# Side-chain changes in a minibinder for a MazG domain

The target was the MazG nucleotide pyrophosphohydrolase domain from Pseudomonadota.

Target sequence: MEMKERQQIQYEHDMKNHFDILSLSRLDRLKHYGLHFAKYAGRFARGREEIKSRNDTLVDAFLVALSTANALNQKLPEEVALIGDIPSELAFTDYAGRFADACEKIDHLEEFRSIALDANAAIMDWILRSGMAQGVDLDTLAEERRKQLSRRAVYAPGS

Starting binder sequence: GIKVEYAPGMSPEDELAVLYRAVLAELERELGVPPGADMDDDDEEYEALPPEFQERRAALLEIHAQAMKSGEPLDPAALHRAVFGQ

All structures and binding effects described here were computed, and none was measured.

## Trial 1: A59R

Binder A59, in helix 3, was changed to arginine. The starting design could not be placed reliably on the target, so the alanine had no assignable contacts. The variant ranked higher and became the template, the best design so far and the basis for further changes. R59 lay against target Y155, suggesting that its long side chain helped settle the helix against the aromatic ring.

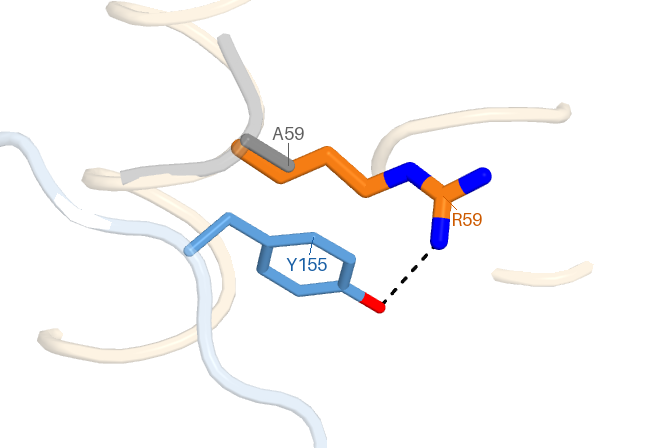
Binder change A59R beside target Y155, with the old side chain in gray, the new one in orange and the target in blue. Throughout, dashed lines are the polar contacts of just the one model drawn; only those that persist from model to model count as bonds in the text.

## Trial 2: A58Y

The neighboring binder residue A58, which rested on target A153 and Y155, was changed to tyrosine. Computed binding went down sharply, and the template was kept. The variant had no dependable position on the target, probably because a space suited to a methyl group could not hold a ring.

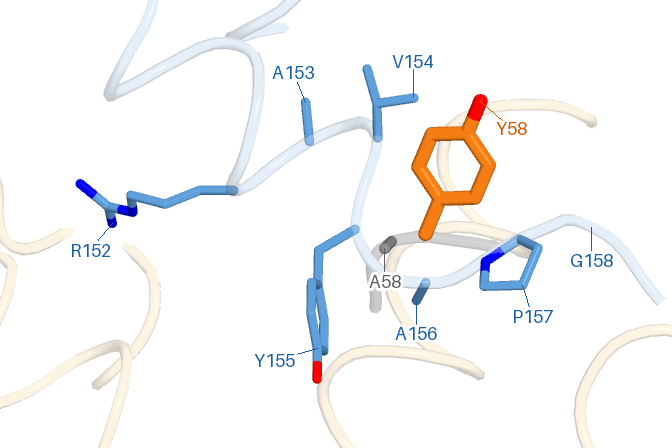
Binder change A58Y with the target stretch from R152 to G158.

## Trial 3: M39Y and Y46E

Binder M39, a loop residue touching target D20, I21 and H32, became tyrosine, while binder Y46, in helix 2 against target R152, became glutamate. The pair was predicted to be strongly deleterious and was dropped. No reliable complex emerged. A rigid ring may have fitted poorly where methionine could bend, or R152 may have needed its aromatic partner, but neither change was tested alone.

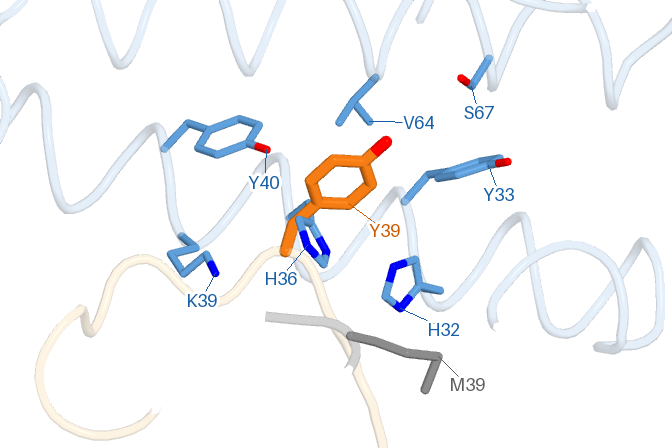
Binder change M39Y, overlaid on the template's pose, near target H32, H36, K39 and Y40.

## Trial 4: A65Y

In binder helix 3, A65 only grazed target K16 and was changed to tyrosine. This design was predicted to bind better and became the template. Y65 lay against target M15 and K16, and binder M68 also reached M15, although binder E55 lost a hydrogen bond to the backbone of target G158. The ring likely covered nonpolar parts of methionine and lysine that lay beyond alanine's reach.

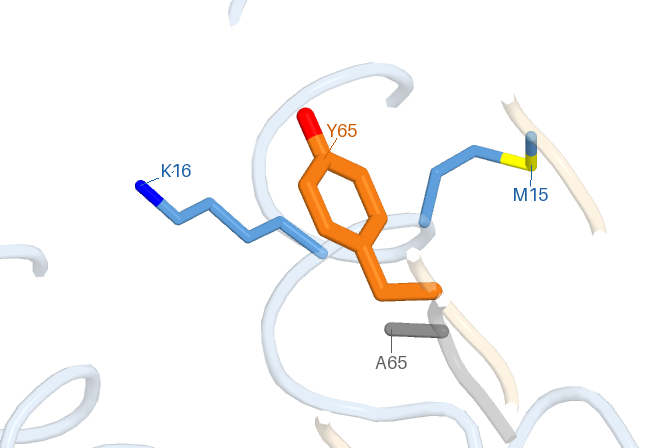
Binder change A65Y with target M15 and K16.

## Trial 5: E62V

Valine replaced binder E62, a helix 3 residue in marginal contact with target Y155. The variant ranked far lower and was set aside. Its placement was uncertain, which so slight an original contact did not explain. One possibility was that valine, branched close to the backbone, supported the helix less well than glutamate.

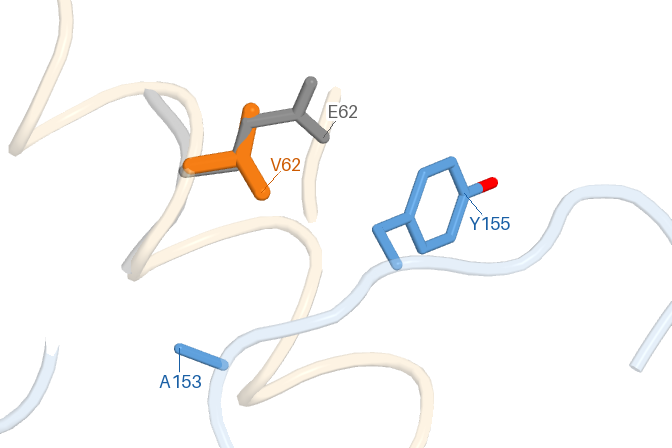
Binder change E62V, overlaid on the template's pose, near target A153 and Y155.

## Trial 6: D41E

Binder loop residue D41 was lengthened to glutamate. The aspartate formed salt bridges with target K39 and R43, touched H36 and Y40, and hydrogen-bonded to Y40. It also made backbone hydrogen bonds with target R145 and R152 and sat near the like-charged target D60.

Although the charge was preserved, the variant was a much poorer predicted binder, and D41 stayed. No trustworthy pose remained. The extra methylene probably pushed the carboxylate out of a closely fitted polar network.

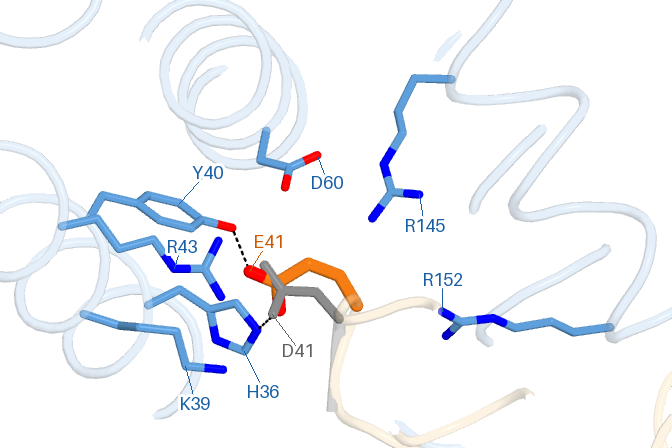
Binder change D41E among target H36, K39, Y40, R43, D60, R145 and R152.

## Trial 7: R21M

Binder R21, which leaned on target S23 from helix 1, was changed to methionine. Computed binding fell steeply, so the template stood. The model could not settle on a complex. Methionine kept much of arginine's length but lacked its charged, hydrogen-bonding tip, suggesting that packing alone was insufficient here.

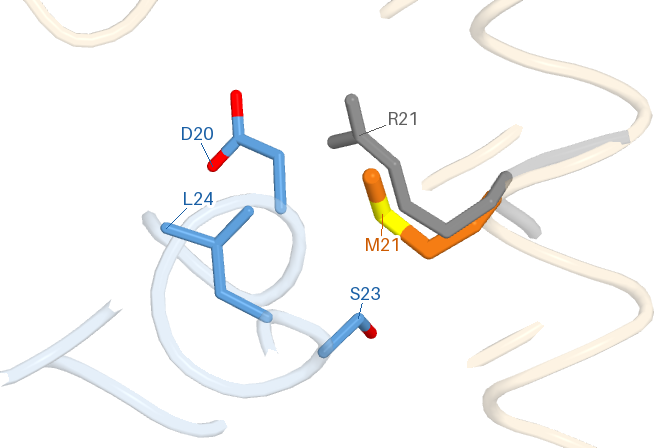
Binder change R21M with target D20, S23 and L24.

## Trial 8: R21T

The same binder arginine, in contact with target S23, was next changed to threonine. This variant was predicted to bind far worse and was discarded. It too lacked a reliable placement. Since neither a long nonpolar residue nor a short polar one served, the position seemed to need reach together with polarity or positive charge.

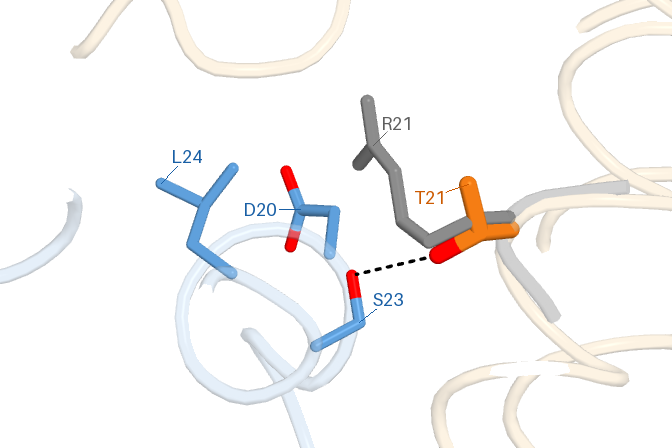
Binder change R21T with target D20, S23 and L24.

## Trial 9: D38A

Binder loop residue D38, whose negative charge lay close to that of target D20, became alanine. The change was predicted to be highly beneficial and entered the template. A38 merely brushed target D20 and R152, but D20 gained a hydrogen bond from binder Y20 and contact with binder L24. Binder A17 shifted from target S23 to F19, while binder M68 lost touch with F19. Removing the repulsion probably let helix 1 engage D20, so the benefit seemed to owe little to alanine's own contacts.

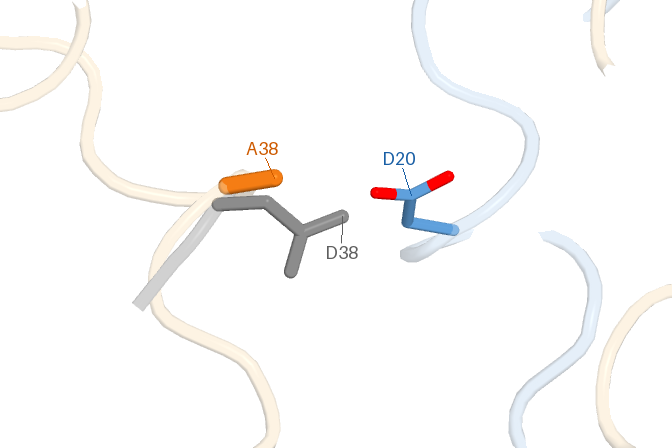
Binder change D38A beside target D20.

## Trial 10: R57T

Binder R57, in helix 3, formed a salt bridge with target D20 and was changed to threonine. The design ranked far below the template and was not kept. Its binding mode could not be assigned. Short, neutral threonine could not replace the salt bridge, and the result was consistent with D20 favoring a positive neighbor.

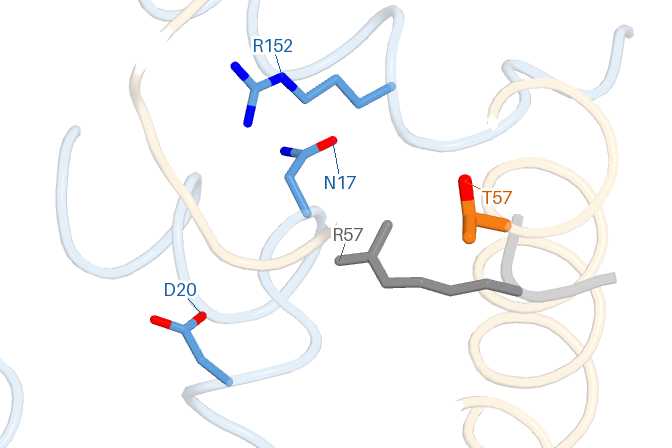
Binder change R57T with target N17, D20 and R152.

## Trial 11: D43R

In binder helix 2, D43 made salt bridges with target R145 and R152 and was changed to arginine. The charge reversal was predicted to be severely deleterious, and the aspartate was retained. No credible complex was found, most likely because a bulky positive side chain now faced the target's arginines.

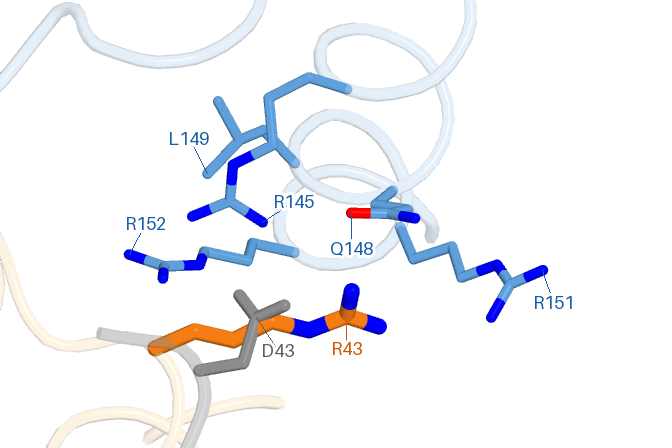
Binder change D43R, overlaid on the template's pose, near target R145, Q148, R151 and R152.

## Trial 12: D43E

Binder D43, paired with target R145 and R152, was then changed to glutamate. Computed binding went down, leaving the template as it was. E43 kept the salt bridges and added contact with target Q148. A backbone hydrogen bond with target R152 passed from binder D41 to A38, binder R21 lost its bond to the backbone of target D20, and binder A17 touched target S23. Keeping the charge probably made this change milder than arginine, while the added length appeared to disturb the surrounding fit.

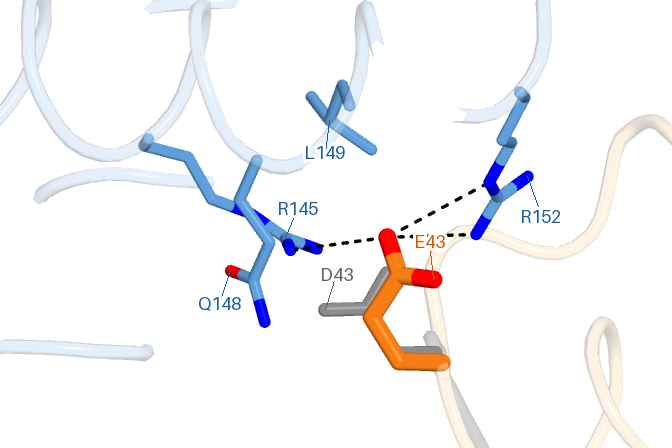
Binder change D43E with target R145, Q148, L149 and R152.

## Trial 13: E55N and H64N

Two residues in binder helix 3 became asparagine. E55 had touched target Y155 and P157 and hydrogen-bonded to the backbone of G158, while H64 had rested on target F19. The double variant was a better predicted binder and became the template.

N55 lay against target Y155 and A156 and bonded to the A156 backbone, and N64 stayed on F19. Contacts also formed between binder A17 and target S23, binder A58 and target V154, and binder M68 and target F19. The smaller side chains may have let the helix sit closer, but neither change could be credited separately.

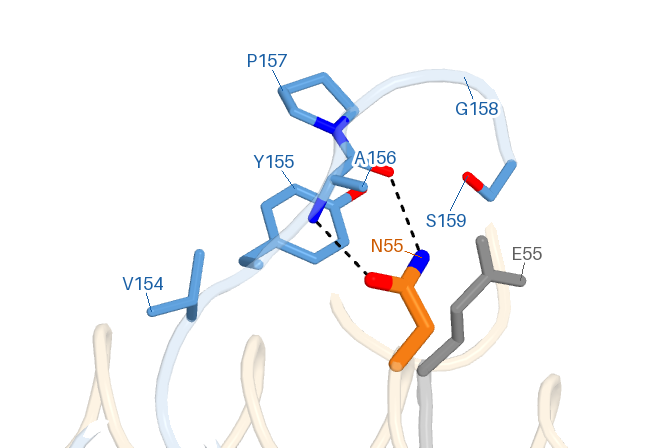
Binder change E55N along the target loop from V154 to S159.

## Trial 14: N55R

Arginine replaced binder N55, which touched target Y155 and A156 and bonded to the latter's backbone. The change was predicted to be about neutral, and N55 was kept. R55 touched and hydrogen-bonded to Y155. Meanwhile, binder R57 lost its bond to the backbone of target N17, and binder A58 lost contact with target V154. The new bond may have offset these losses, suggesting that different polar side chains could serve this loop.

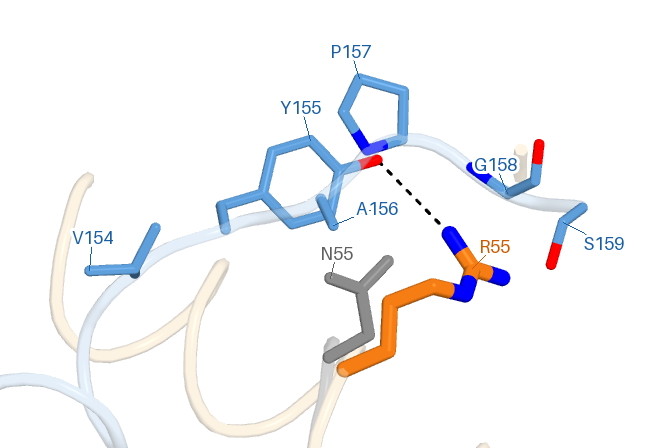
Binder change N55R along the target loop from V154 to S159.

## Trial 15: Y20I

Binder Y20, in helix 1, lay against target F19 and D20 and hydrogen-bonded to D20. It was changed to isoleucine. The variant was predicted to bind worse and was not carried forward. I20 touched target F19 and S23, binder L16 reached F19, and binder L61 lost contact with target A153. The new packing apparently did not make up for losing the hydroxyl that had engaged D20.

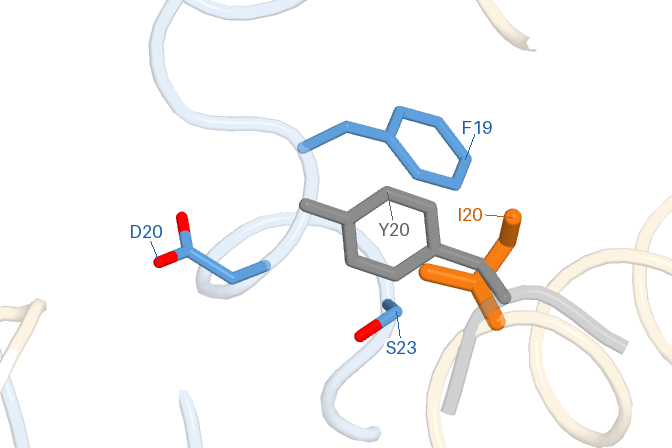
Binder change Y20I with target F19, D20 and S23.

## Trial 16: D41W

Tryptophan replaced binder D41, the loop residue held among target H36, K39, Y40 and R43. The design ranked much lower, and the template was unchanged. It could not be positioned with confidence. A large neutral ring could make no salt bridges and probably crowded a site that had not tolerated even glutamate.

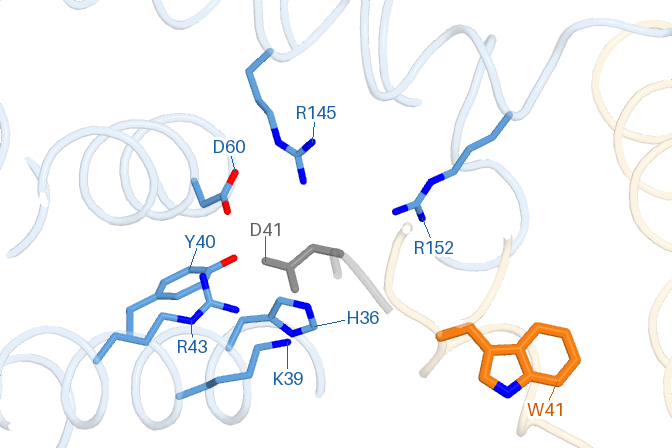
Binder change D41W, overlaid on the template's pose, among target H36, K39, Y40 and R43.

## Trial 17: Y20L and N55V

Binder Y20, which touched target F19 and hydrogen-bonded to D20, became leucine. Binder N55, which touched target Y155 and bonded to the A156 backbone, became valine. Computed binding went far down, and neither change was kept.

L20 still touched F19 and D20, and V55 touched Y155, but neither side chain could hydrogen-bond. Binder L24, R57 and A58 also lost their respective interactions with target D20, N17 and V154. Removing polar anchors from separate helices may have loosened the whole fit, though each change's share was unknown.

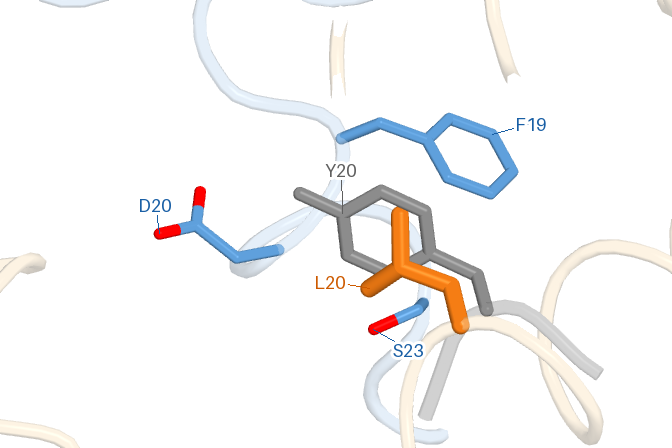
Binder change Y20L with target F19, D20 and S23.

## The highest-ranked design

The template from trial 13 was the best predicted binder overall and ranked far above the start. It carried D38A, E55N, A59R, H64N and A65Y.

Final binder sequence: GIKVEYAPGMSPEDELAVLYRAVLAELERELGVPPGAAMDDDDEEYEALPPEFQNRRARLLEINYQAMKSGEPLDPAALHRAVFGQ

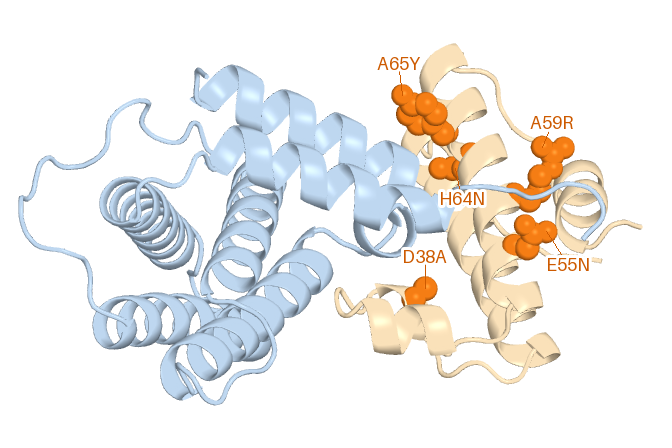
The final complex, with the target in pale blue, the binder in pale orange and the side chains that differ from the start as orange spheres.

## What this target wanted from a binder

The predictions favored short acidic side chains against the target's basic patch: binder D41 at target K39 and R43, and binder D43 at target R145 and R152. Even glutamate ranked lower at either position. Around the acidic target D20, they favored a positive residue at binder position 57, a hydrogen-bonding tyrosine at 20 and a small neutral residue at 38, with arginine at 21 beside target S23.

Modelled packing surrounded these polar contacts. Target Y155 was best served by a small residue at binder position 58 and a long one at 59, with asparagine or arginine acceptable at 55. Target M15 and K16 suited an aromatic ring at binder position 65, while binder A17, L61, N64 and M68 helped cover target F19. Binder M39 and Y46, tested only together, were best left in place.

The predictions argued against an acid facing target D20, a positive charge facing the target's arginines, added bulk at binder positions 41 and 58, valine at 62, and nonpolar replacements at 20 and 21.